The surface in play is a largely helical face of an acyl carrier protein from Mesorhizobium, where hydrophobic side chains lie among polar and charged ones. The binder covering it is a nanobody, numbered sequentially along its chain rather than by an antibody scheme. All structures and binding outcomes here are computed, not measured.

Target: MVKHNRGYDFALTAPLELKRIFQTGRLGQMINRIRALFARNEALSFNIETLSDHDNLYDAGMTSFASVQIMLAIEEEFDTEFPEEMLTRRTFASLANIAEAVSKLAKQAV

Starting nanobody: QVQLVESGGGLVQVGGSLRLSCVVSGSIPDDNVMGWYRQAPGKRREMVADIDSDGNTGYAGSVKGRFTISRDNAKKTSYLQMNNVKPEDTGVYYCRLLFPGSYWGQGTQVTVSS

Modelled complex:
């Protein structure tokens, strides 16, 4: 059983091409956008492409400075602001954790 | 309950030095990041430097080599030593406490004059 995209959206309506784009791997598409932000961050000492979505970023060498840069880049990329309660080391511990947090912010905006 | 108070801002001549301080009051977890941000008139607030509780530091490229961030964990204080200041360093400097949460100070004005 695949745990992604099918559980997020029951409205597979054909007329909304934007919904199809969001439905198909929406969390995966979000993780890929976040990976691109990591790839552009020259303060990182590691290659994000060598890590899985669940690997711990701090164990891989992400610094506090890099995590702040990633936070700011995400806020700009997704036109959002992380609420105070989400600004924790756990939130930024993996790509999956970051994507989950961003997904919650996008749903609150609806 | 958590409050941040900046001090040390003011007028400084080009090429001079200034030291900013930020004292955190209230109960905070040991695992946090202290940072300094600045905002010039008509511009967005930008990150200048940060430091975690283990002493790992980071700097914006525009200040690297000129500014130094440090912290005293026992006093819950961060310091920004500004050396060889330039006119573009003019702005309101805010300290920020991150992880957990996000808290800002009131800001302190730094004005670089020739």
């Amino acid at each position: 059983m695949v745990k992604h995209n099918r559980g997020y959206d029951f409205a597979l309506t054909a007329p909304l091409e934007l919904k199809r784009i969001f439905q198909t791997g929406r969390l995966g598409q979000m993780i890929n956008r976040i990976r691109a932000l990591f790839a552009r961050n020259e303060a990182l000492s590691f290659n994000i492409e060598t890590l899985s979505d669940h690997d711990n970023l701090y164990d891989a060498g992400m610094t506090s400075f890099a995590s702040v840069q990633i936070m700011l880049a995400i806020e700009e990329e997704f036109d959002t602001e992380f609420p105070e309660e989400m600004l924790t080391r756990r939130t930024f511990a993996s790509l999956a954790n970051i994507a989950e947090a961003v997904s919650k912010l996008a749903k609150q905006a609806v | 309950q958590v409050q941040l108070v900046e001090s040390g801002g003011g007028l400084v001549q080009v090429g001079g030095s200034l030291r900013l301080s930020c004292v955190v009051s209230g109960s905070i977890p040991d695992d946090n990041v202290m940072g300094w941000y600045r905002q010039a008139p008509g511009k967005r607030r930008e990150m200048v430097a940060d430091i975690d509780s283990d002493g790992n530091t980071g700097y914006a490229g525009s200040v690297k080599g000129r500014f130094t961030i440090s912290r005293d964990n026992a006093k819950k204080t961060s310091y920004l030593q500004m050396n060889n200041v330039k006119p573009e360093d003019t702005g309101v400097y805010y300290c920020r406490l991150l992880f957990p949460g996000s808290y800002w100070g009131q800001g302190t004005q730094v004005t670089v004059s020739s």

At the outset, the binder's CDR3 meets target L87 through L98, F99 and the backbone of G101, with F99 also touching T88 and F92. Binder M47 and D50 rest on target F65, binder V33 touches target S64, and binder D31 forms a salt bridge with target R89. Each candidate is made from and compared with the best design so far, the incumbent.

## Candidate 1: position 58

G to L at position 58, in CDR2, is predicted to strengthen binding greatly. Glycine only grazes target F65, whereas leucine packs against its ring, a natural hydrophobic pairing. The pose also shifts: binder M47 and D50 lose their packing on F65, V33 gains target F65 and V68, and D31 hydrogen-bonds to target S64. The benefit may come from both the leucine and this reseating. L58 is carried forward in the new incumbent.

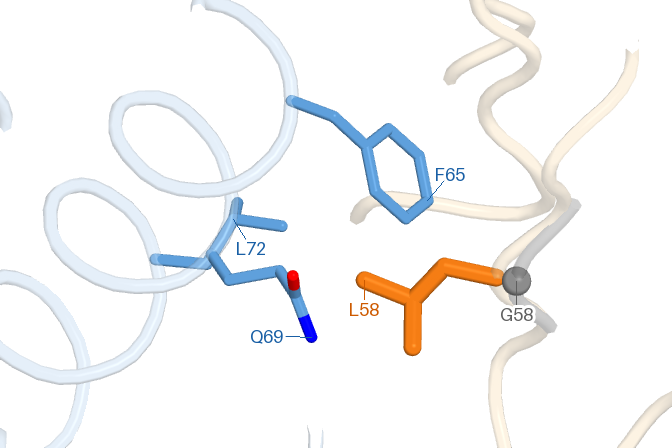
G to L at position 58 near target F65, Q69 and L72, with the old binder laid onto the new pose, the old side chain gray, the new one orange and target residues blue. Throughout, dashed lines are the polar contacts of just the one model drawn; the text counts only contacts that most of the models share.

## Candidate 2: position 99

F to L at position 99, in CDR3, gives a far poorer predicted binder. The incumbent's phenylalanine spans target S64, S67, V68, L87, T88 and F92, while leucine holds no lasting contact. Binder V33 also loses target S64, and binder S102 loses target L87. New packing on target L72 and Q69 does not compensate. The site seems to need the ring's size and flat shape.

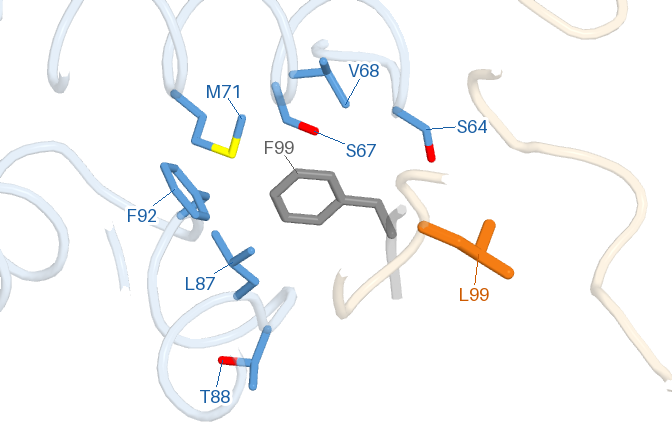
F to L at position 99, with target S64, V68, L87 and F92.

## Candidate 3: position 99

With F to I at position 99, predicted affinity is much lower. No reliable pose emerges, so isoleucine's contacts cannot be read. Like leucine, it is hydrophobic but probably cannot fill the space between target V68, L87 and F92 as the ring does.

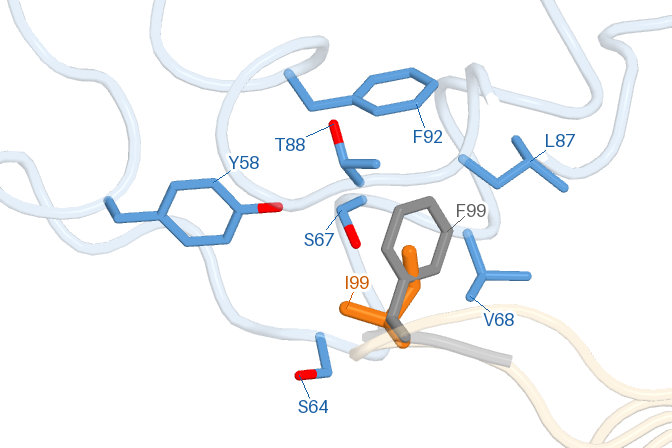
F to I at position 99, with target V68, L87 and F92.

## Candidate 4: positions 52, 58 and 98

D to N at position 52, L to N at position 58 and L to P at position 98 together underperform badly in silico. Binder N52 still packs on target F65, but polar N58 only brushes F65 and Q69. P98 keeps target V68 and loses M71, although binder F99 gains target Y58 and R89. Reduced hydrophobic packing is a plausible cause, but no single replacement can be blamed.

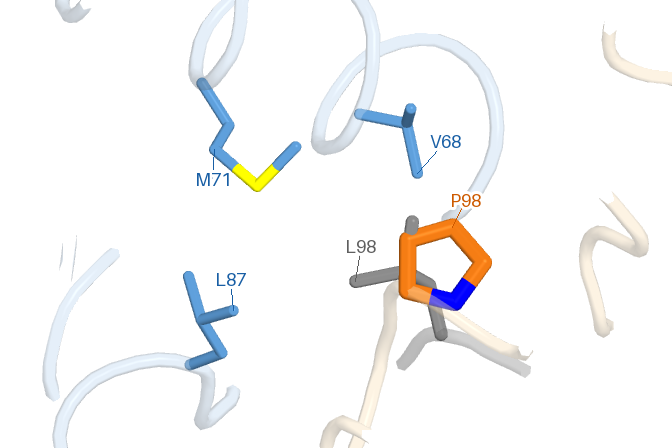
L to P at position 98, with target V68, M71 and L87.

## Candidate 5: positions 32, 52 and 58

Combining N to S at position 32, D to N at position 52 and L to Y at position 58 is predicted to be very damaging. Position 32 has no stable contact either way, and 52 stays on target F65. Tyrosine at 58 leaves F65 and merely skims target Q69, while binder S102 loses target L87. Losing the leucine's packing may matter, but this candidate shares N52 with the previous one, so the effects are entangled.

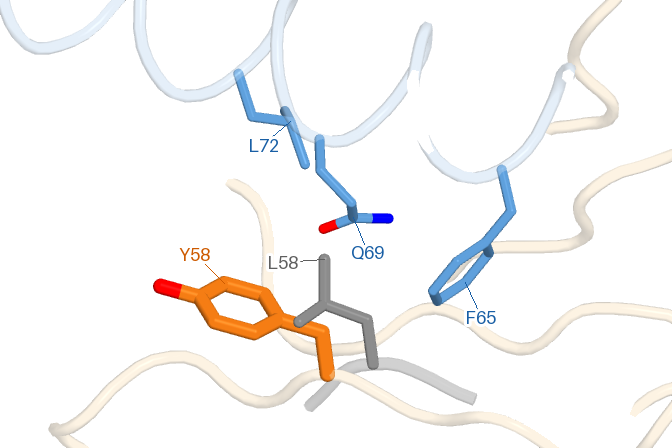
L to Y at position 58, with target F65, Q69 and L72.

## Candidate 6: positions 50, 57 and 99

D to F at position 50, T to Y at position 57 and F to I at position 99 are jointly predicted to weaken binding. Binder F50 packs on target V68 and L72, which aspartate hardly reaches. Position 57 remains at the fringe of target F65, and I99 holds none of the phenylalanine's contacts. Binder R45 gains a salt bridge with target E81, and binder L58 reaches target Q69. The setback is milder than with I99 alone, suggesting that one or both accompanying replacements help.

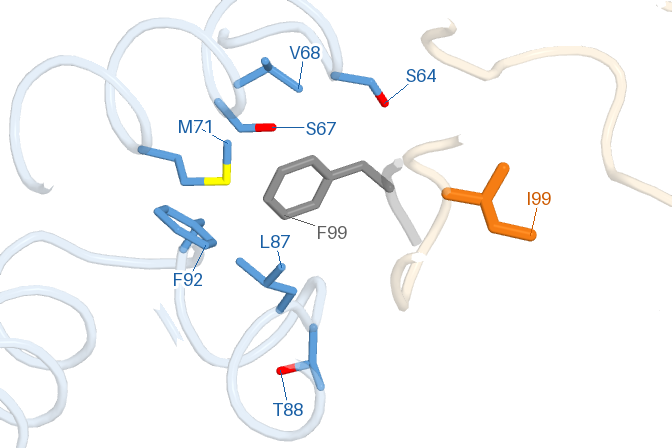
F to I at position 99, with target V68, M71, L87 and F92.

## Candidate 7: position 31

D to N at position 31, in CDR1, lowers predicted affinity sharply. Aspartate hydrogen-bonds to target S64, but asparagine scarcely touches it. The two are similar in size, so the charged carboxylate may simply be the better partner for the serine.

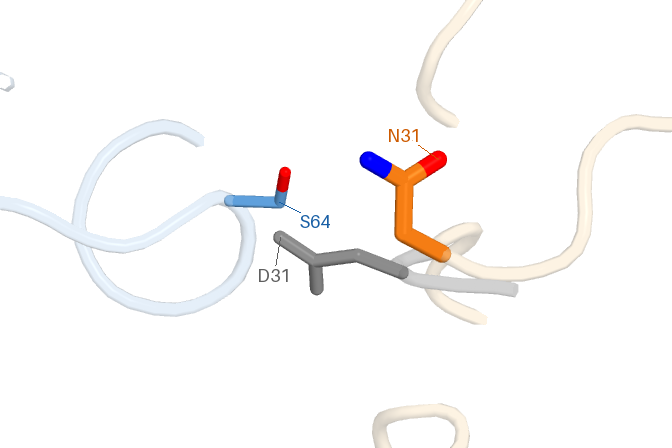
D to N at position 31, with target S64.

## Candidate 8: position 102

S to N at position 102, in CDR3, is predicted to weaken binding severely. Serine sits against target E84 and L87, and asparagine keeps only L87. Binder F99's packing and G101's backbone hydrogen bond, both with L87, disappear, though binder Y37 gains target L72. The larger side chain probably unseats the loop.

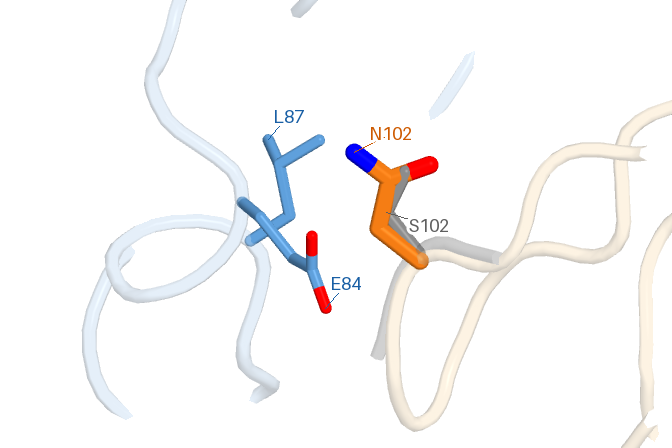
S to N at position 102, with target E84 and L87.

## Candidate 9: position 101

G to Y at position 101, also in CDR3, underperforms by a wide margin in silico. Glycine's backbone hydrogen bond to target L87 gives way to a glancing contact, and binder F99 loses L87 too. The bulky, rigid ring may disturb the loop without offering useful packing.

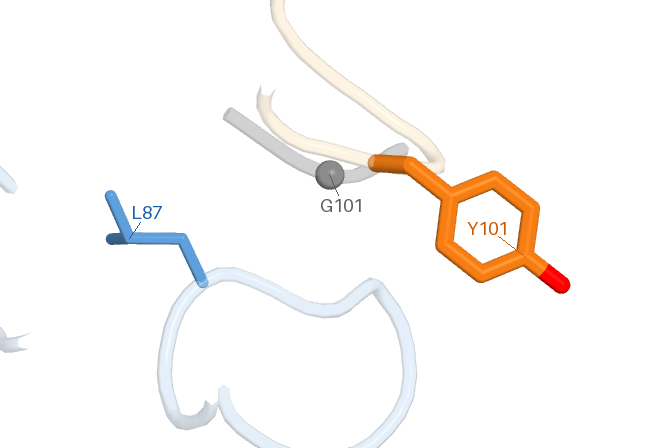
G to Y at position 101, with target L87.

## Candidate 10: position 101

G to M at position 101 is predicted to be tolerated, with essentially no change. Methionine lacks the backbone hydrogen bond and only brushes target L87 and T88, but binder P100 now packs on target T88, R89 and F92. Binder D31 loses its bond to target S64, and binder F99 loses target S67 and V68. Gains and losses appear to cancel, so the hydrogen bond at 101 seems replaceable. The incumbent stays, with its glycine.

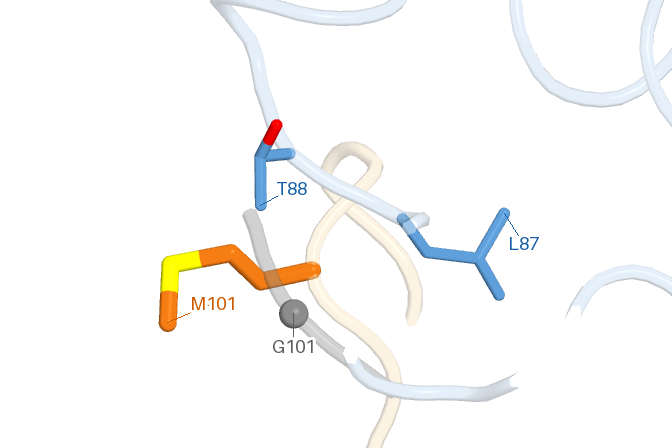
G to M at position 101, with target L87 and T88.

## Candidate 11: position 56

N to Q at position 56, in CDR2, makes a poorer predicted binder. Both amides pack on target F65, so the contacts do not explain the decline. Glutamine's extra length and flexibility may fit less well.

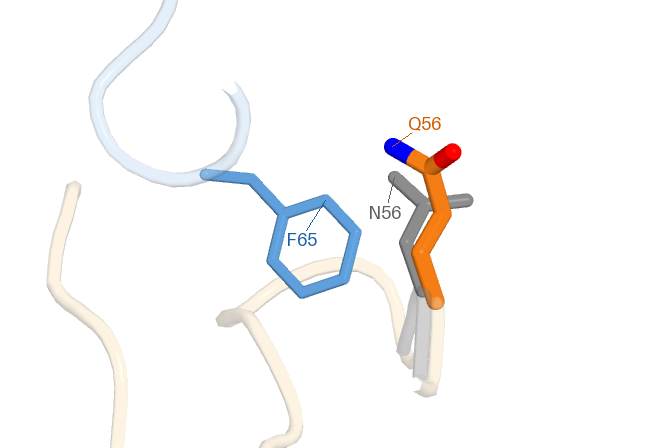
N to Q at position 56, with target F65.

## Candidate 12: positions 31, 33 and 98

Predicted affinity is far lower with D to S at position 31, V to Y at position 33 and L to F at position 98. The complex cannot be modelled with confidence. In the incumbent, D31 bonds to target S64, V33 fits against S64, F65 and V68, and L98 meets V68 and M71. Added rings could crowd this area, and the carboxylate is gone, but these causes cannot be separated.

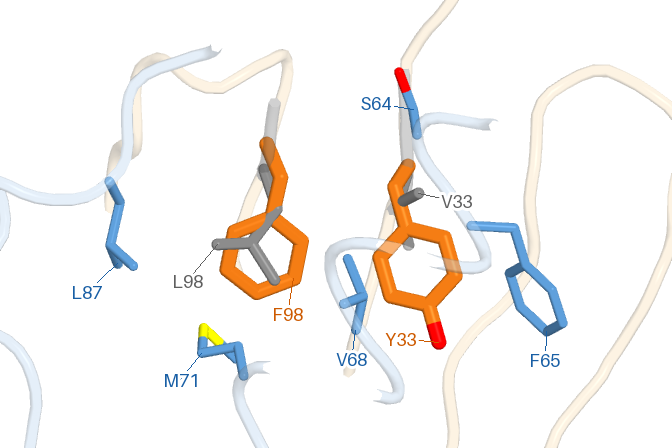
V to Y at position 33 and L to F at position 98, laid onto the earlier design's pose, with target S64, F65, V68 and M71.

## Candidate 13: position 31

D to E at position 31 underperforms in silico. Glutamate keeps the charge but loses the hydrogen bond, making only faint contact with target S64. Its penalty is smaller than asparagine's, which suggests that both charge and reach count here.

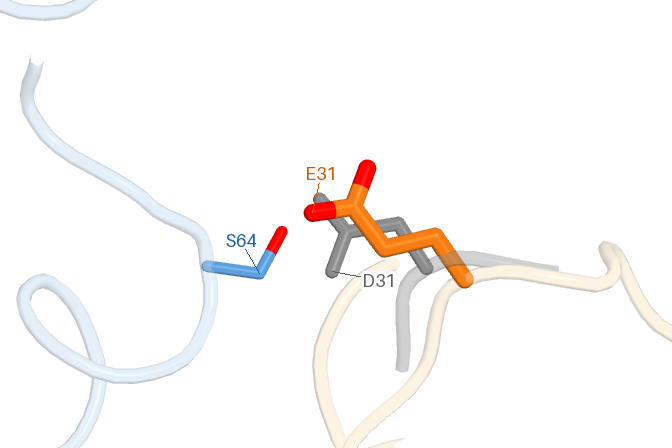
D to E at position 31, with target S64.

## Candidate 14: position 56

N to L at position 56 is predicted to be highly damaging. Leucine packs on target F65 just as asparagine does, leaving the loss unexplained by contacts. Since glutamine also falls short, asparagine's short polar side chain may support the shape of CDR2.

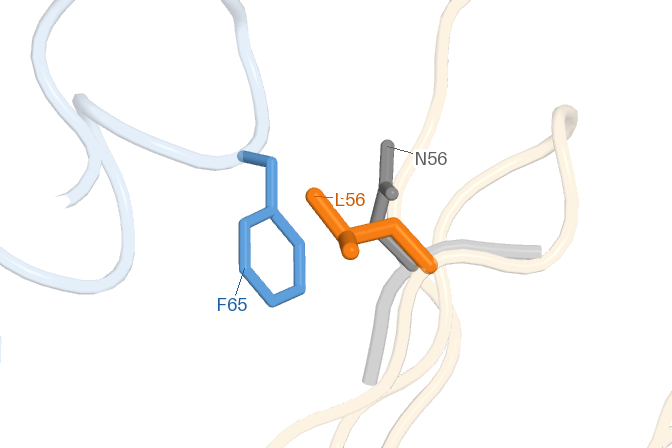
N to L at position 56, with target F65.

## Candidate 15: positions 33, 56 and 99

V to A at position 33, N to D at position 56 and F to P at position 99 yield a much poorer predicted binder. Its placement on the target is uncertain. Alanine offers less to target F65 and V68, aspartate adds charge where N56 meets F65, and proline removes the ring that reaches target L87 and F92. Earlier results at 99 suggest that this last change could suffice.

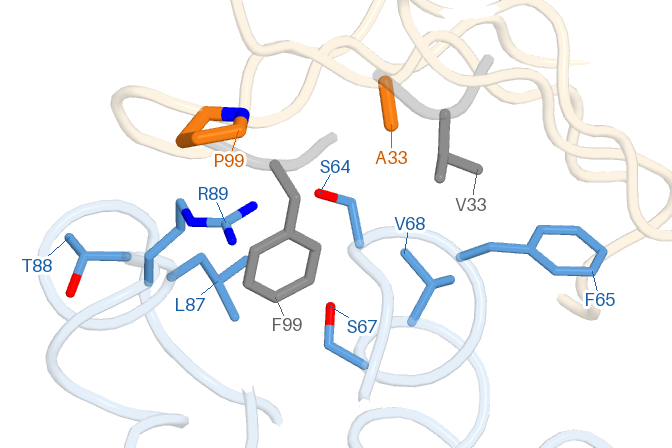
F to P at position 99 and V to A at position 33, with target S64, F65, V68 and L87.

## Candidate 16: positions 52, 57 and 98

D to I at position 52, T to E at position 57 and L to E at position 98 are predicted to weaken binding greatly. There is no dependable pose to inspect. Binder D52 formerly rests on target F65, with T57 at its edge. Putting a charge where L98 meets nonpolar target V68 and M71 is likely costly, though it is not tested alone.

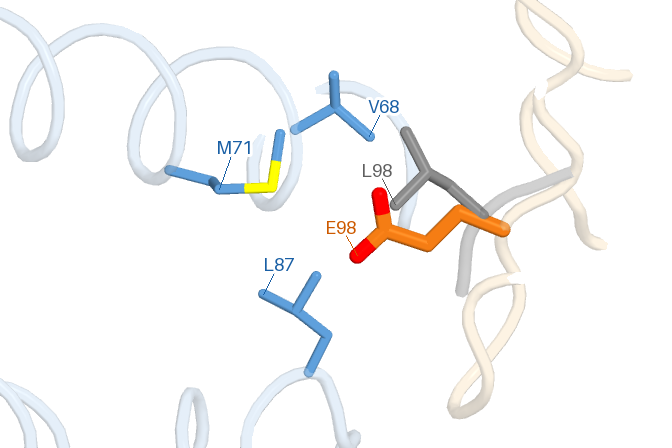
L to E at position 98, laid onto the earlier design's pose, with target V68, M71 and L87.

## Candidate 17: positions 56, 98 and 99

Together, N to Y at position 56, L to F at position 98 and F to R at position 99 underperform heavily in silico. The binder finds no well-defined position. Larger rings replace the residues lying on target F65, V68 and M71, and charged arginine replaces the phenylalanine in a fairly hydrophobic site. Any of these could contribute.

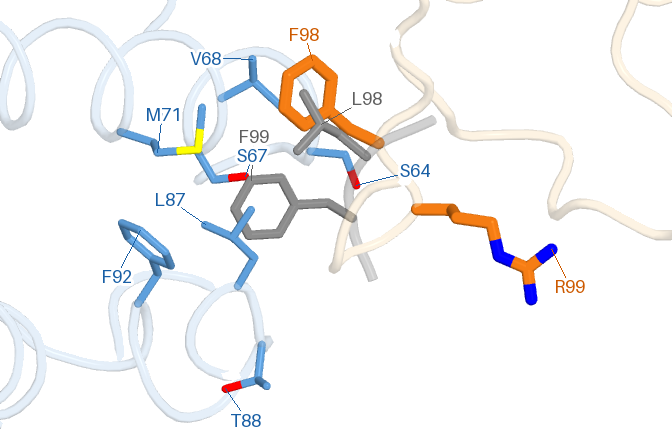
F to R at position 99 and L to F at position 98, with target V68, M71, L87 and F92.

## Candidate 18: positions 50, 53 and 101

D to Y at position 50, S to T at position 53 and G to L at position 101 are together predicted to be advantageous. Binder Y50 packs on target V68 and L72, which aspartate only grazes, while position 53 makes no lasting contact either way. L101 gives up the backbone bond to target L87, and binder P100 settles on target T88, R89 and F92, as with methionine at 101. Binder D31 loses its earlier bond to target S64, and the packing of L58 on target F65 and F99 on target S67 is lost.

Because the similar rearrangement with methionine is neutral, Y50 is a plausible source of the gain, but no variant isolates it. All three replacements are carried forward.

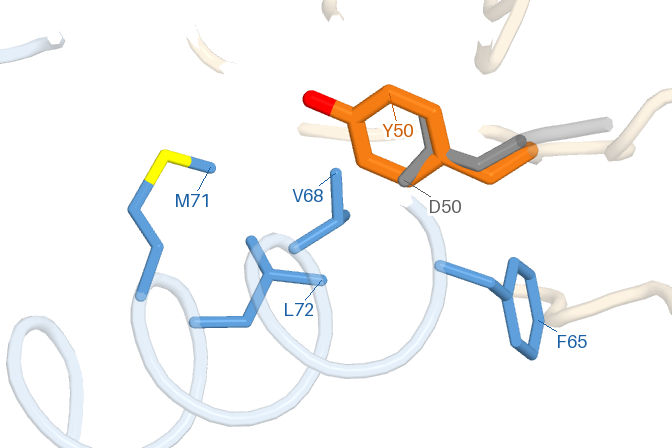
D to Y at position 50, with target F65, V68, M71 and L72.

## The resulting design

Candidate 18 is the best overall and a far better predicted binder than the start, differing from it by Y50, T53, L58 and L101.

Final nanobody: QVQLVESGGGLVQVGGSLRLSCVVSGSIPDDNVMGWYRQAPGKRREMVAYIDTDGNTLYAGSVKGRFTISRDNAKKTSYLQMNNVKPEDTGVYYCRLLFPLSYWGQGTQVTVSS

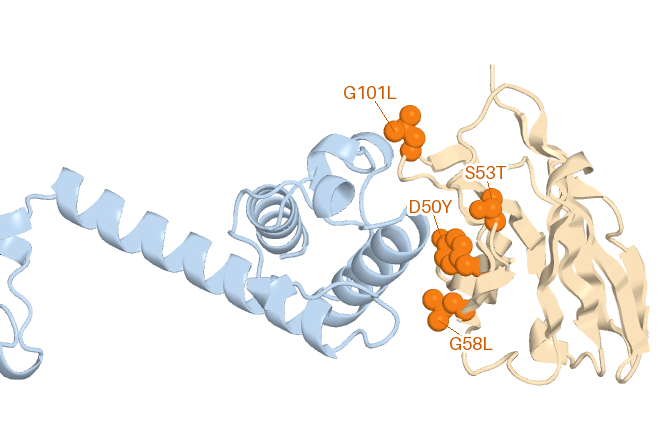
The whole final complex, with the target pale blue, the binder pale orange and side chains that differ from the start as orange spheres.

## What this target wants

The predictions favor covering the hydrophobic stretch of target F65, V68, M71 and L72. In the confidently modelled final interface, binder V33, M47, Y50, D52, N56 and L98 do this. The pattern suggests aliphatic residues at 33 and 98, an aromatic at 50 and asparagine at 56. Binder P100 and S102 cover the neighbouring patch of target L87, T88, R89 and F92.

Polar contacts complete the interface. Binder D31 still engages target S64, through hydrogen bonds involving backbone atoms. Binder R44 pairs with target D79, and binder R96, S102 and W104 converge on target E84.

The predictions also favor leucine at 58 and phenylalanine at 99, though that evidence comes from earlier poses and neither is a main contact in the final one. They argue against aliphatic substitutes at 99, glutamine or leucine at 56, tyrosine at 101, and even conservative changes to the short polar side chains at 31 and 102.